# Minibinder design against a Pseudomonadota methyltransferase domain-containing protein

Target sequence: MTTENQQSAPEVARYAQLFQGSEAVARYLRKLGNRIDVLRDEIELQILARVLQGSVFDCTVGVGRFINRLPKVTGYDGMDLSAEFVEYVRQLHPQGRLFTADLTQPIPLESASYDNVLCLRSLSGIGQLASILPEMLRVVKPGGLLVFDYGRKQTISHVKGQQTVLDGDDLEGVLKTLDAVEVERVYVDAALTRAKIHARIFRFLTGPRGSVISDGALLSLERLTAPLFWQRQIIILRRR

Starting binder: MSRRRRLSPEEQDALWDLIFEVLEEAASGGSSSAALDSFPERVAERSSSPEARRVAAAVARFLLESRR

The two are predicted to dock like this:
Amino acid sequence: MTTENQQSAPEVARYAQLFQGSEAVARYLRKLGNRIDVLRDEIELQILARVLQGSVFDCTVGVGRFINRLPKVTGYDGMDLSAEFVEYVRQLHPQGRLFTADLTQPIPLESASYDNVLCLRSLSGIGQLASILPEMLRVVKPGGLLVFDYGRKQTISHVKGQQTVLDGDDLEGVLKTLDAVEVERVYVDAALTRAKIHARIFRFLTGPRGSVISDGALLSLERLTAPLFWQRQIIILRRR
Amino acid sequence: MSRRRRLSPEEQDALWDLIFEVLEEAASGGSSSAALDSFPERVAERSSSPEARRVAAAVARFLLESRR
């Protein structure tokens, strides 16, 4: 991938064609190509590009959204529960150490072996923070970063394995037990991830006398709404 | 940063509905200035949060200005 994201659309289409026989990967890449998910990825990419440097281990690498897009990262390894995604990323990134593993089990890596450990868009559906967060932190070098996200507590949001926030109050309790310091917390998914809201905004702006919505305007709206409407938080910890 | 107050899903939906009611009133021949001026009181009826009033008003203003 290049550092010029606006020019990456042909590259994404080319990678999808390379994996025509993999229905799961192709479906996922099509979903990621919609405008909202592209902007969500850009927000996450901007955060990661600012803070990550050195080696990265991605605990839920998926289709490798950030590979070759983080200029200060010198090595990108990862794991995923899906063997199909792991094989896809191995072909995309043959120099990386990539393997199938279950995040709820011990990570088959030595302690203090990576500058950064990353886990985005997964923990809300799994929970088990009291065991998973310390295990991810174990892999981080002292002084290195653990970057993860977690959904906002919802009183009615026990959905089947996704967006489940088991004991939302336990996140802060678990954080206090970790041998790490919270460096930063970024609130995301405010306006952009609510499809009904996005559709209403789009209709309002492009109505009879409206204009085309720019990506910049949508990102500005996300920033305006994040303080109160956020649905997910990205937390950056530094291991002691 | 310093703000961690949680709006309930119901409060969030009510505020979004109000924002779009105001936007549609302004677009349908109402005065954008008058709609925005009354907005803080209408938000106060749905949320006690001063920050919710400020953010909702900023969103409405942003969308009205972006449409022009």

All structures here are modelled, and every effect on binding comes from a computed interface score rather than an experiment.

## Helix 3 and the target's Leu224 region

Trial 1 makes the mutations E24K, V59A and F62W in the starting binder, which serves as the template. In helix 3, Val59 touches target Leu224, and Phe62 covers target Ala217, Ser220, Leu221 and Leu224. Glu24, in helix 1, has no stable partner.

The variant ranks worse. The binder shifts and Lys24 reaches target Phe204, but Ala59 only grazes target Leu224, while Trp62 lies against target Arg223 and Leu224. Thinner coverage of this largely nonpolar surface is a likely cause.

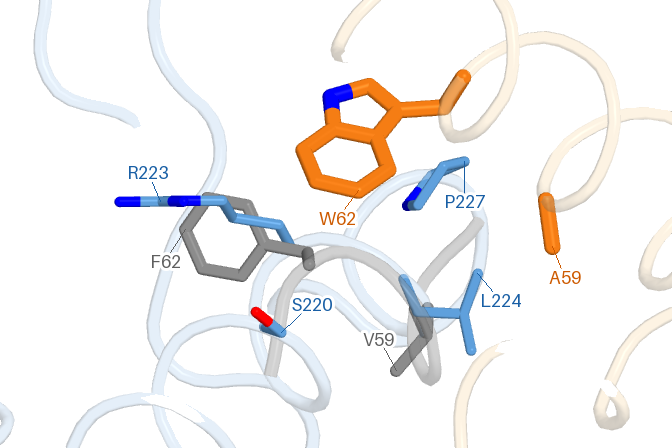
F62W and V59A near target Arg223 and Leu224, with the old binder overlaid on the new pose (old side chains gray, new orange, target residues blue). Dashes in these pictures mark polar contacts in a single prediction; the text counts only contacts that most of the models share.

Trial 2 pairs R6K in the N-terminal loop with S66N in helix 3. Arg6 brushes target Arg152, and Ser66 brushes target Leu205 and Ser211. Predicted binding is essentially unchanged, and the template stays. Both new side chains remain marginal, and binder Leu63 loses target Ile201. These conservative swaps probably lie too near the rim to matter much.

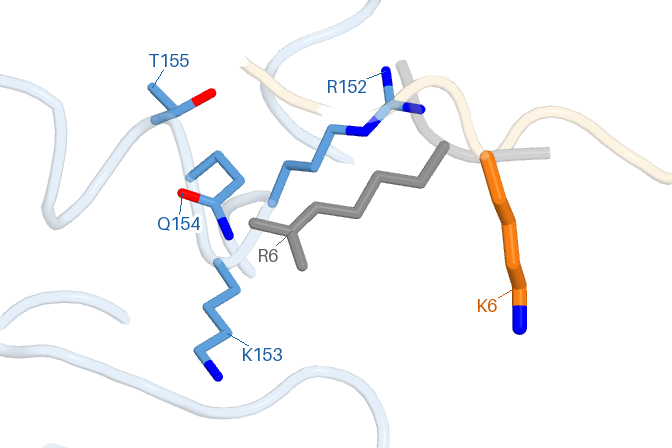
R6K beside target Arg152, Lys153 and Gln154.

## The N-terminal loop and the helix faces

Trial 3 combines Q12Y, W16K and E51L. In helix 1, Gln12 hydrogen-bonds to target Arg194 and Gln231, while Trp16 sits against target Ala191, Ile197, Thr225 and Phe229. Glu51 in helix 3 touches target Leu228. The result is a far poorer predicted binder, with no reliable placement from which to read contacts. Putting a charge into Trp16's mostly hydrophobic site is one plausible cause.

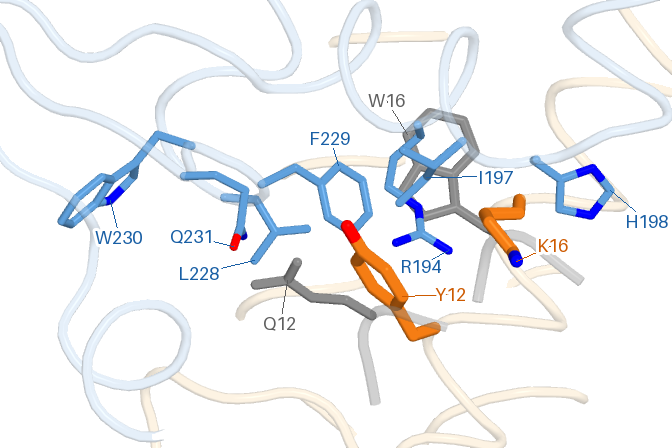
Q12Y and W16K near target Arg194, Ile197, Phe229 and Gln231.

Trial 4 introduces R3M, L7K and A52V. The loop's Leu7 rests on target Leu228 and Phe229, whereas Arg3 only skims target Tyr187, and Ala52 in helix 3 skims target Leu228. Predicted binding is weaker, and the pose is uncertain. Lysine may be a poor substitute for leucine against two nonpolar side chains.

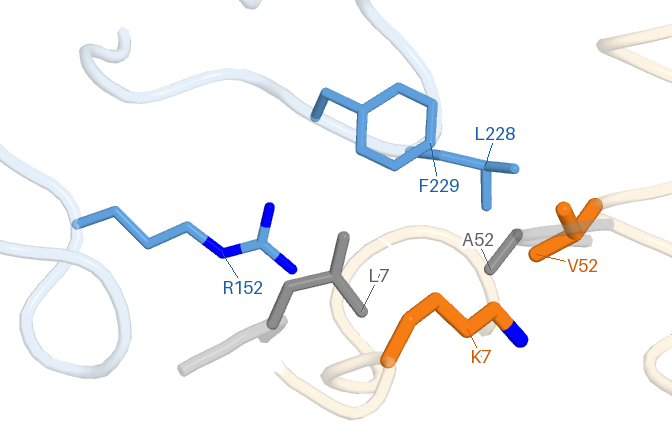
L7K and A52V near target Leu228 and Phe229.

Trial 5 tests A27R, E51Q and V59A. Ala27 in helix 1 lightly touches target Phe204, while Glu51 and Val59 meet target Leu228 and Leu224, respectively. By the model, this variant is much less likely to bind. No dependable pose emerges. V59A also appeared in trial 1, so lost hydrophobic bulk is a suspect, though neither trial isolates it.

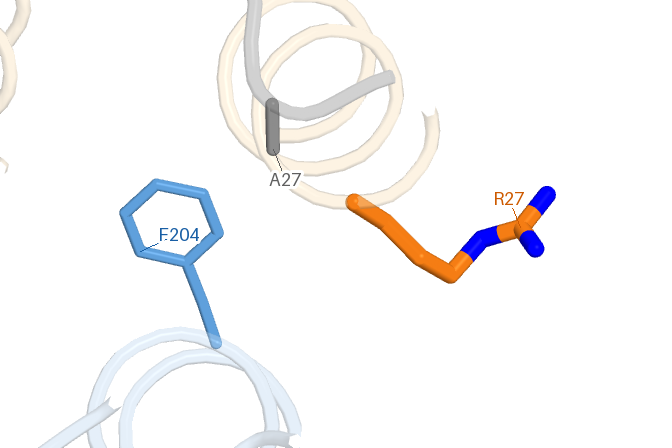
A27R beside target Phe204, with the variant overlaid on the template's pose.

Trial 6 makes R6A, D13F and L15V. Arg6 is barely in reach of target Arg152. In helix 1, Asp13 forms a salt bridge with target Arg194, and Leu15 leans on target Phe229. The design ranks far worse and cannot be placed with confidence. Phenylalanine cannot supply the salt bridge, and valine has less reach than leucine, so either could contribute.

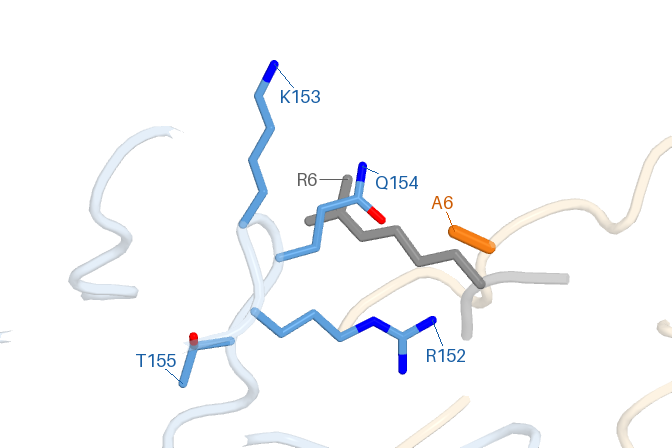
R6A beside target Arg152, Lys153 and Gln154.

## Polar contacts at the two ends of the interface

Trial 7 alters both ends of helix 3 with E51L and R67Q. Glu51 contacts target Leu228, and Arg67 lies along target Phe204 and hydrogen-bonds to its backbone. The variant is inferior by the score, with an unresolved pose. Glutamine may be too short to reproduce arginine's combination of packing and hydrogen bonding.

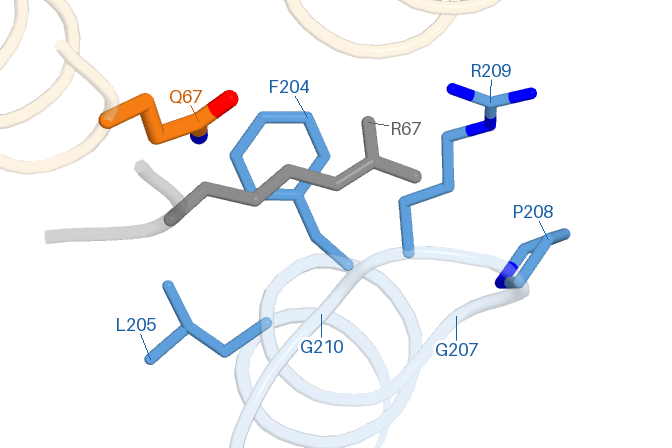
R67Q near target Phe204 and Leu205, overlaid on the template's pose.

Trial 8 brings in R3W and Q12W, replacing a residue that grazes target Tyr187 and one that hydrogen-bonds to target Arg194 and Gln231. Predicted binding is much weaker, and the new contacts cannot be assigned. Together with Q12Y in trial 3, this suggests that a large ring fits poorly at binder position 12.

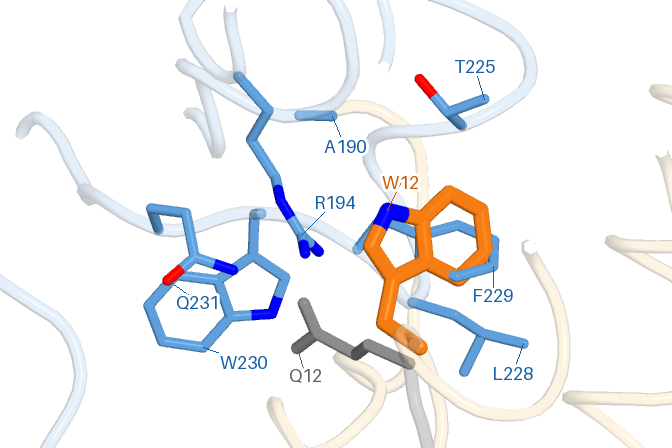
Q12W near target Arg194 and Gln231, overlaid on the template's pose.

Trial 9 applies R5P, A27I and R67G. Arg5 in the loop and Ala27 make glancing contact with target Leu228 and Phe204, respectively, while Arg67 both packs against target Phe204 and bonds to its backbone. This is a poorer predicted binder, without a trustworthy pose. Glycine removes the side chain behind Arg67's contacts and may also fray the helix end.

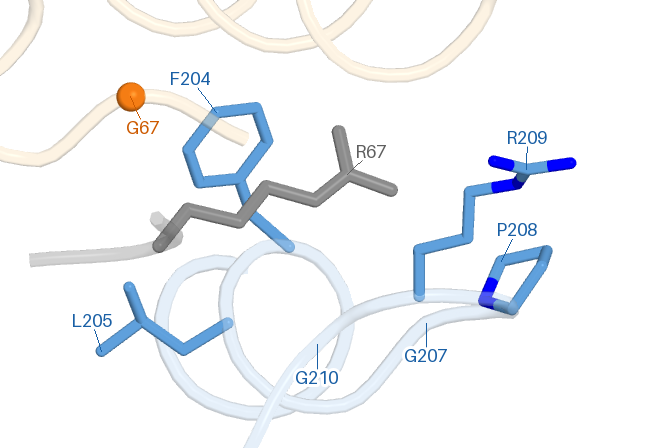
R67G near target Phe204 and Leu205, overlaid on the template's pose.

## The hydrophobic faces of helices 1 and 3

Trial 10 enlarges two helix 1 residues through L15Y and F20W. Leu15 touches target Phe229, and Phe20 lies against target Arg200 and Ile201. By the score, the variant is far inferior. Its placement is uncertain, but the larger rings may keep helix 1 from seating against the target.

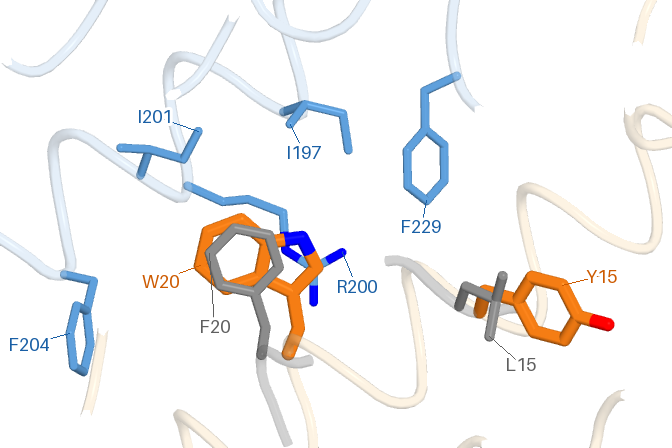
F20W and L15Y near target Arg200, Ile201 and Phe229, overlaid on the template's pose.

Trial 11 joins A27L, at the fringe of target Phe204, with E51R, at a contact with target Leu228. It ranks worse. Leu27 does reach target Phe204, Val212 and Ile213, but Arg51 hardly meets target Leu228. As the binder shifts, its Trp16 trades target Ile197 for Ala190 and Arg194, and its Asp17 loses a salt bridge to target Arg200. These losses may outweigh the added packing.

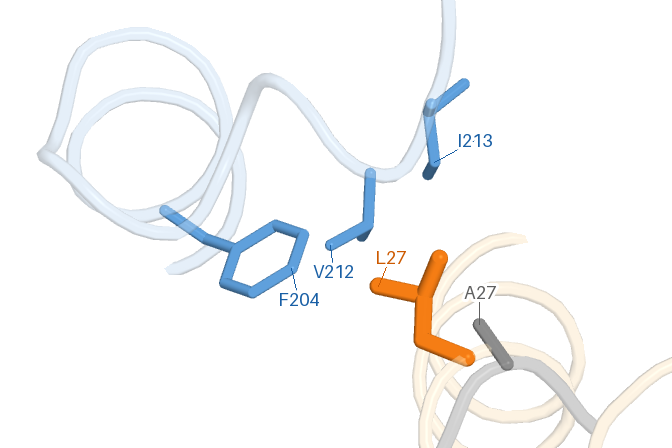
A27L near target Phe204, Val212 and Ile213, with the old binder overlaid on the new pose.

Trial 12 makes F62P and L64M in helix 3. Phe62 spans the target patch from Ala217 to Leu224, and Leu64 just reaches target Phe204. Predicted binding weakens. Neither new residue holds a steady contact, and the shifted binder loses its hydrogen bond to target Gln231 and its salt bridge to target Arg200. Proline probably disturbs the helix as well as uncovering the patch.

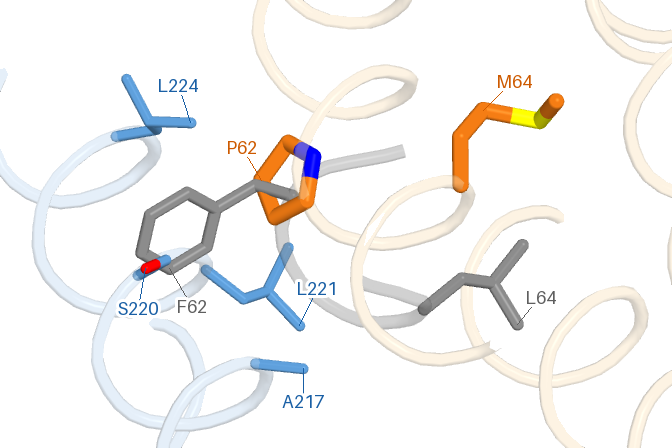
F62P and L64M with target Ala217, Leu221 and Leu224, the old binder overlaid on the new pose.

Trial 13 tests W16D and F20Q. Trp16 occupies the site between target Ala191, Ile197, Thr225 and Phe229, while Phe20, a turn away, meets target Arg200 and Ile201. The model finds binding far less likely and offers no firm pose. Replacing both rings with smaller polar groups probably strips helix 1 of its main hydrophobic anchor.

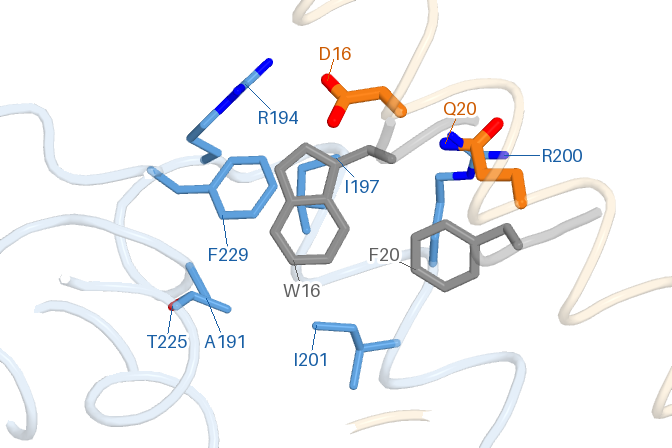
W16D and F20Q near target Ala191, Ile201 and Phe229, overlaid on the template's pose.

Trial 14 uses E51R and V55I to change two helix 3 residues that rest on target Leu228. The variant is a poorer predicted binder. Both replacements keep that contact, but the pose moves: binder Gln12 loses target Gln231, and binder Asp17 exchanges its salt bridge with target Arg200 for a hydrogen bond to target His198. The cost may therefore arise on helix 1, away from the mutations.

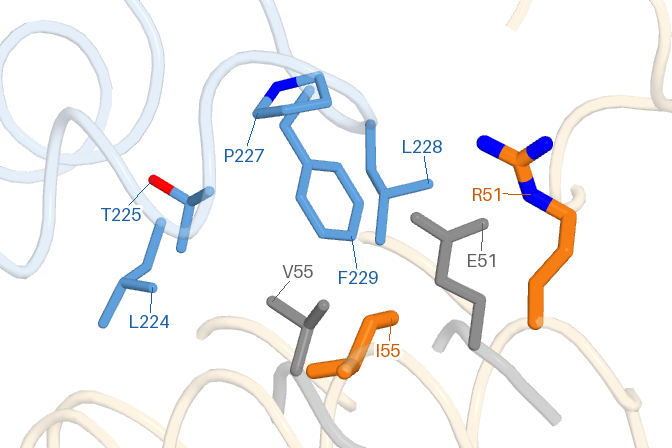
V55I and E51R around target Pro227 and Leu228.

Trial 15 combines E24D, E51F and F62V. Glu24 has no regular partner, Glu51 touches target Leu228, and Phe62 covers the patch around target Leu221. The design ranks far worse, leaving its contacts undetermined. Valine is short and less suited to helices, so it may cover that patch badly.

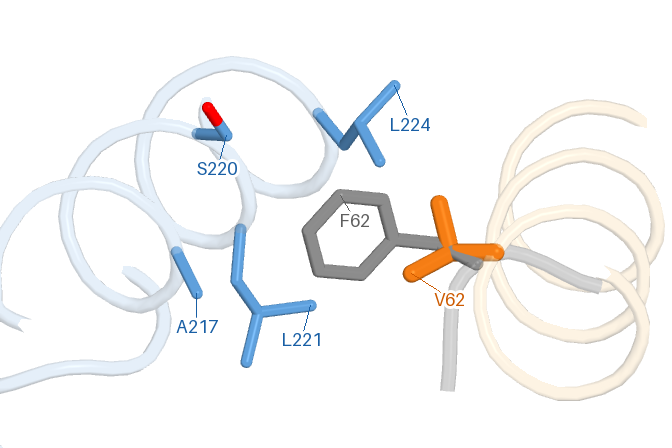
F62V near target Ala217, Leu221 and Leu224, overlaid on the template's pose.

Trial 16 combines Q12S, W16F and F62M. Gln12 bonds to target Arg194 and Gln231, Trp16 touches target Ala191, Ile197, Thr225 and Phe229, and Phe62 covers target Ala217, Ser220, Leu221 and Leu224.

Predicted binding is far stronger, and this variant becomes the template. Ser12 keeps the hydrogen bond to target Arg194, and Met62 retains all of Phe62's partners. Phe16 settles among target Ala191, Arg194, Ala195, His198, Ile201 and Phe229. In the shifted pose, binder Ile19 gains target Phe229 as binder Leu7 and Leu15 lose it. Binder Phe20 gains target Ala191 and Ala195, while binder Asp17 gives up its salt bridge.

Smaller side chains of similar character may let the helices seat more snugly, though no single mutation can be credited. The result also suggests that the Asp17 salt bridge is dispensable, at least in this pose.

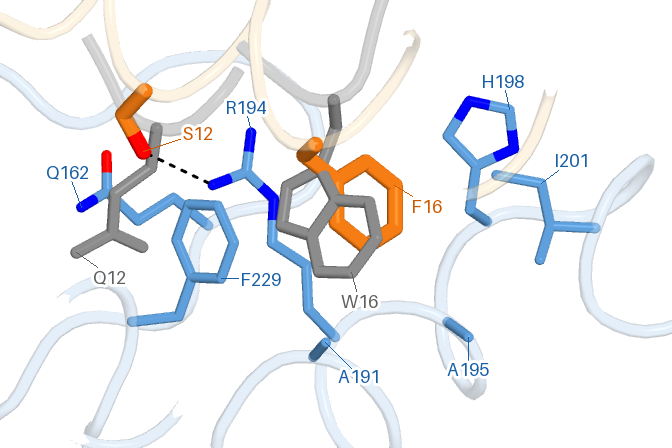
W16F and Q12S among target Ala191, Arg194, His198, Ile201 and Phe229.

Trial 17 applies F16W, E24G and E51K to the new template. Phe16 fills the site just described, Glu24 now forms a salt bridge with target Arg200 and touches target Phe204, and Glu51 meets target Pro227 and Leu228.

The variant is far inferior by the score. Trp16 gains target Ala190 and Thr225 but lacks Ala195, His198 and Ile201. Gly24 makes no lasting contact, while Lys51 keeps target Leu228 and hydrogen-bonds to the backbone of target Pro227. A poorer ring fit and the lost salt bridge are both plausible causes.

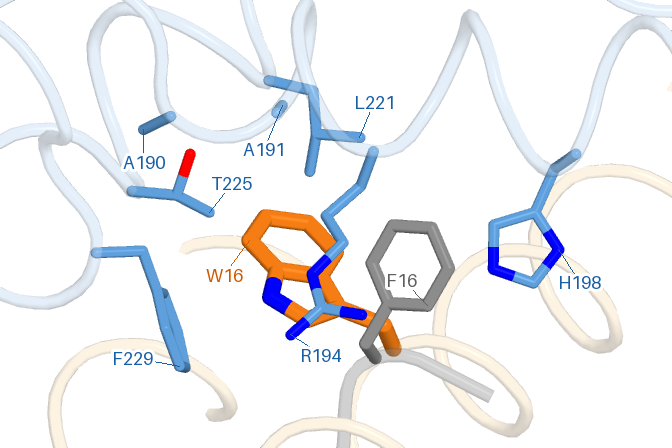
F16W among target Ala190, Arg194, His198, Thr225 and Phe229.

## The N-terminal loop and helix 2

Trial 18 makes R4P and S38A. Arg4 in the loop lies against target Tyr187, and Ser38 in helix 2 has no consistent contact with the target. The variant ranks better and becomes the template. Neither new residue engages the target steadily, and binder Leu23, Val55 and Val59 lose target Ile213, Pro227 and Leu224, respectively. The contacts do not explain the gain. Proline might stiffen the loop, or alanine might stabilize helix 2.

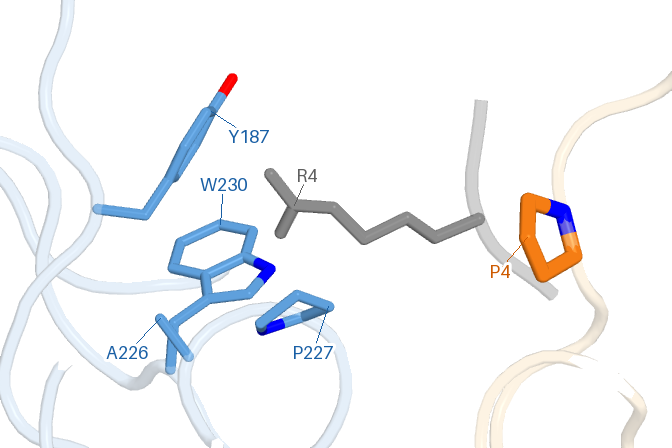
R4P with target Tyr187, Pro227 and Trp230.

## The whole interface

The best design overall comes from trial 18 and carries R4P, Q12S, W16F, S38A and F62M. It is a far better predicted binder than the start, with a confidently modelled interface.

Final binder: MSRPRRLSPEESDALFDLIFEVLEEAASGGSSSAALDAFPERVAERSSSPEARRVAAAVARMLLESRR

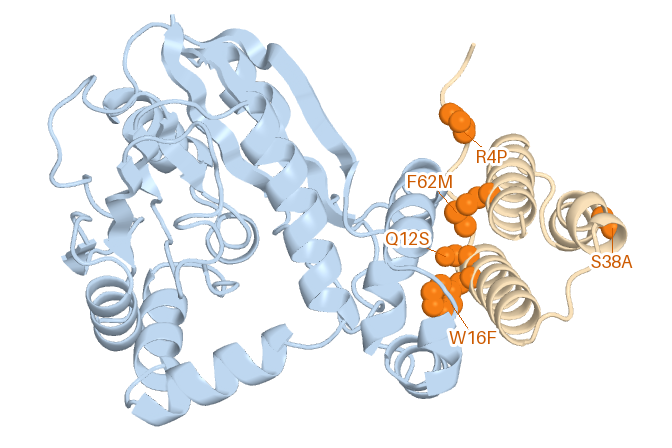
The final complex, with the target pale blue, the binder pale orange and side chains that differ from the start as orange spheres.

Against this target, the predictions favor two helices presenting hydrophobic side chains of moderate size. On binder helix 1, phenylalanines at positions 16 and 20 cover the region around target Ala191, Ala195 and Ile201, supported by binder Ile19, Leu23 and Ala27. On helix 3, Val55, Ala58, Val59 and Met62 follow the target surface from Leu228 to Ala217. Position 62 appears to need a side chain that reaches target Ala217 and Leu221, as methionine and phenylalanine do.

Around this core, the favored binder has a small hydrogen-bonding residue at position 12 and an acid at 13, both facing target Arg194, plus an acid at 24 for target Arg200 and Arg209. Binder Leu7 and Glu51 are worth keeping against target Leu228. Every variant that replaces Glu51 ranks worse, although each also carries other mutations.

With the same caution about combined mutations, the predictions argue against charges at binder positions 7 and 16, large rings at 12, tryptophan or glutamine at 20, alanine at 59, and proline, valine or tryptophan at 62.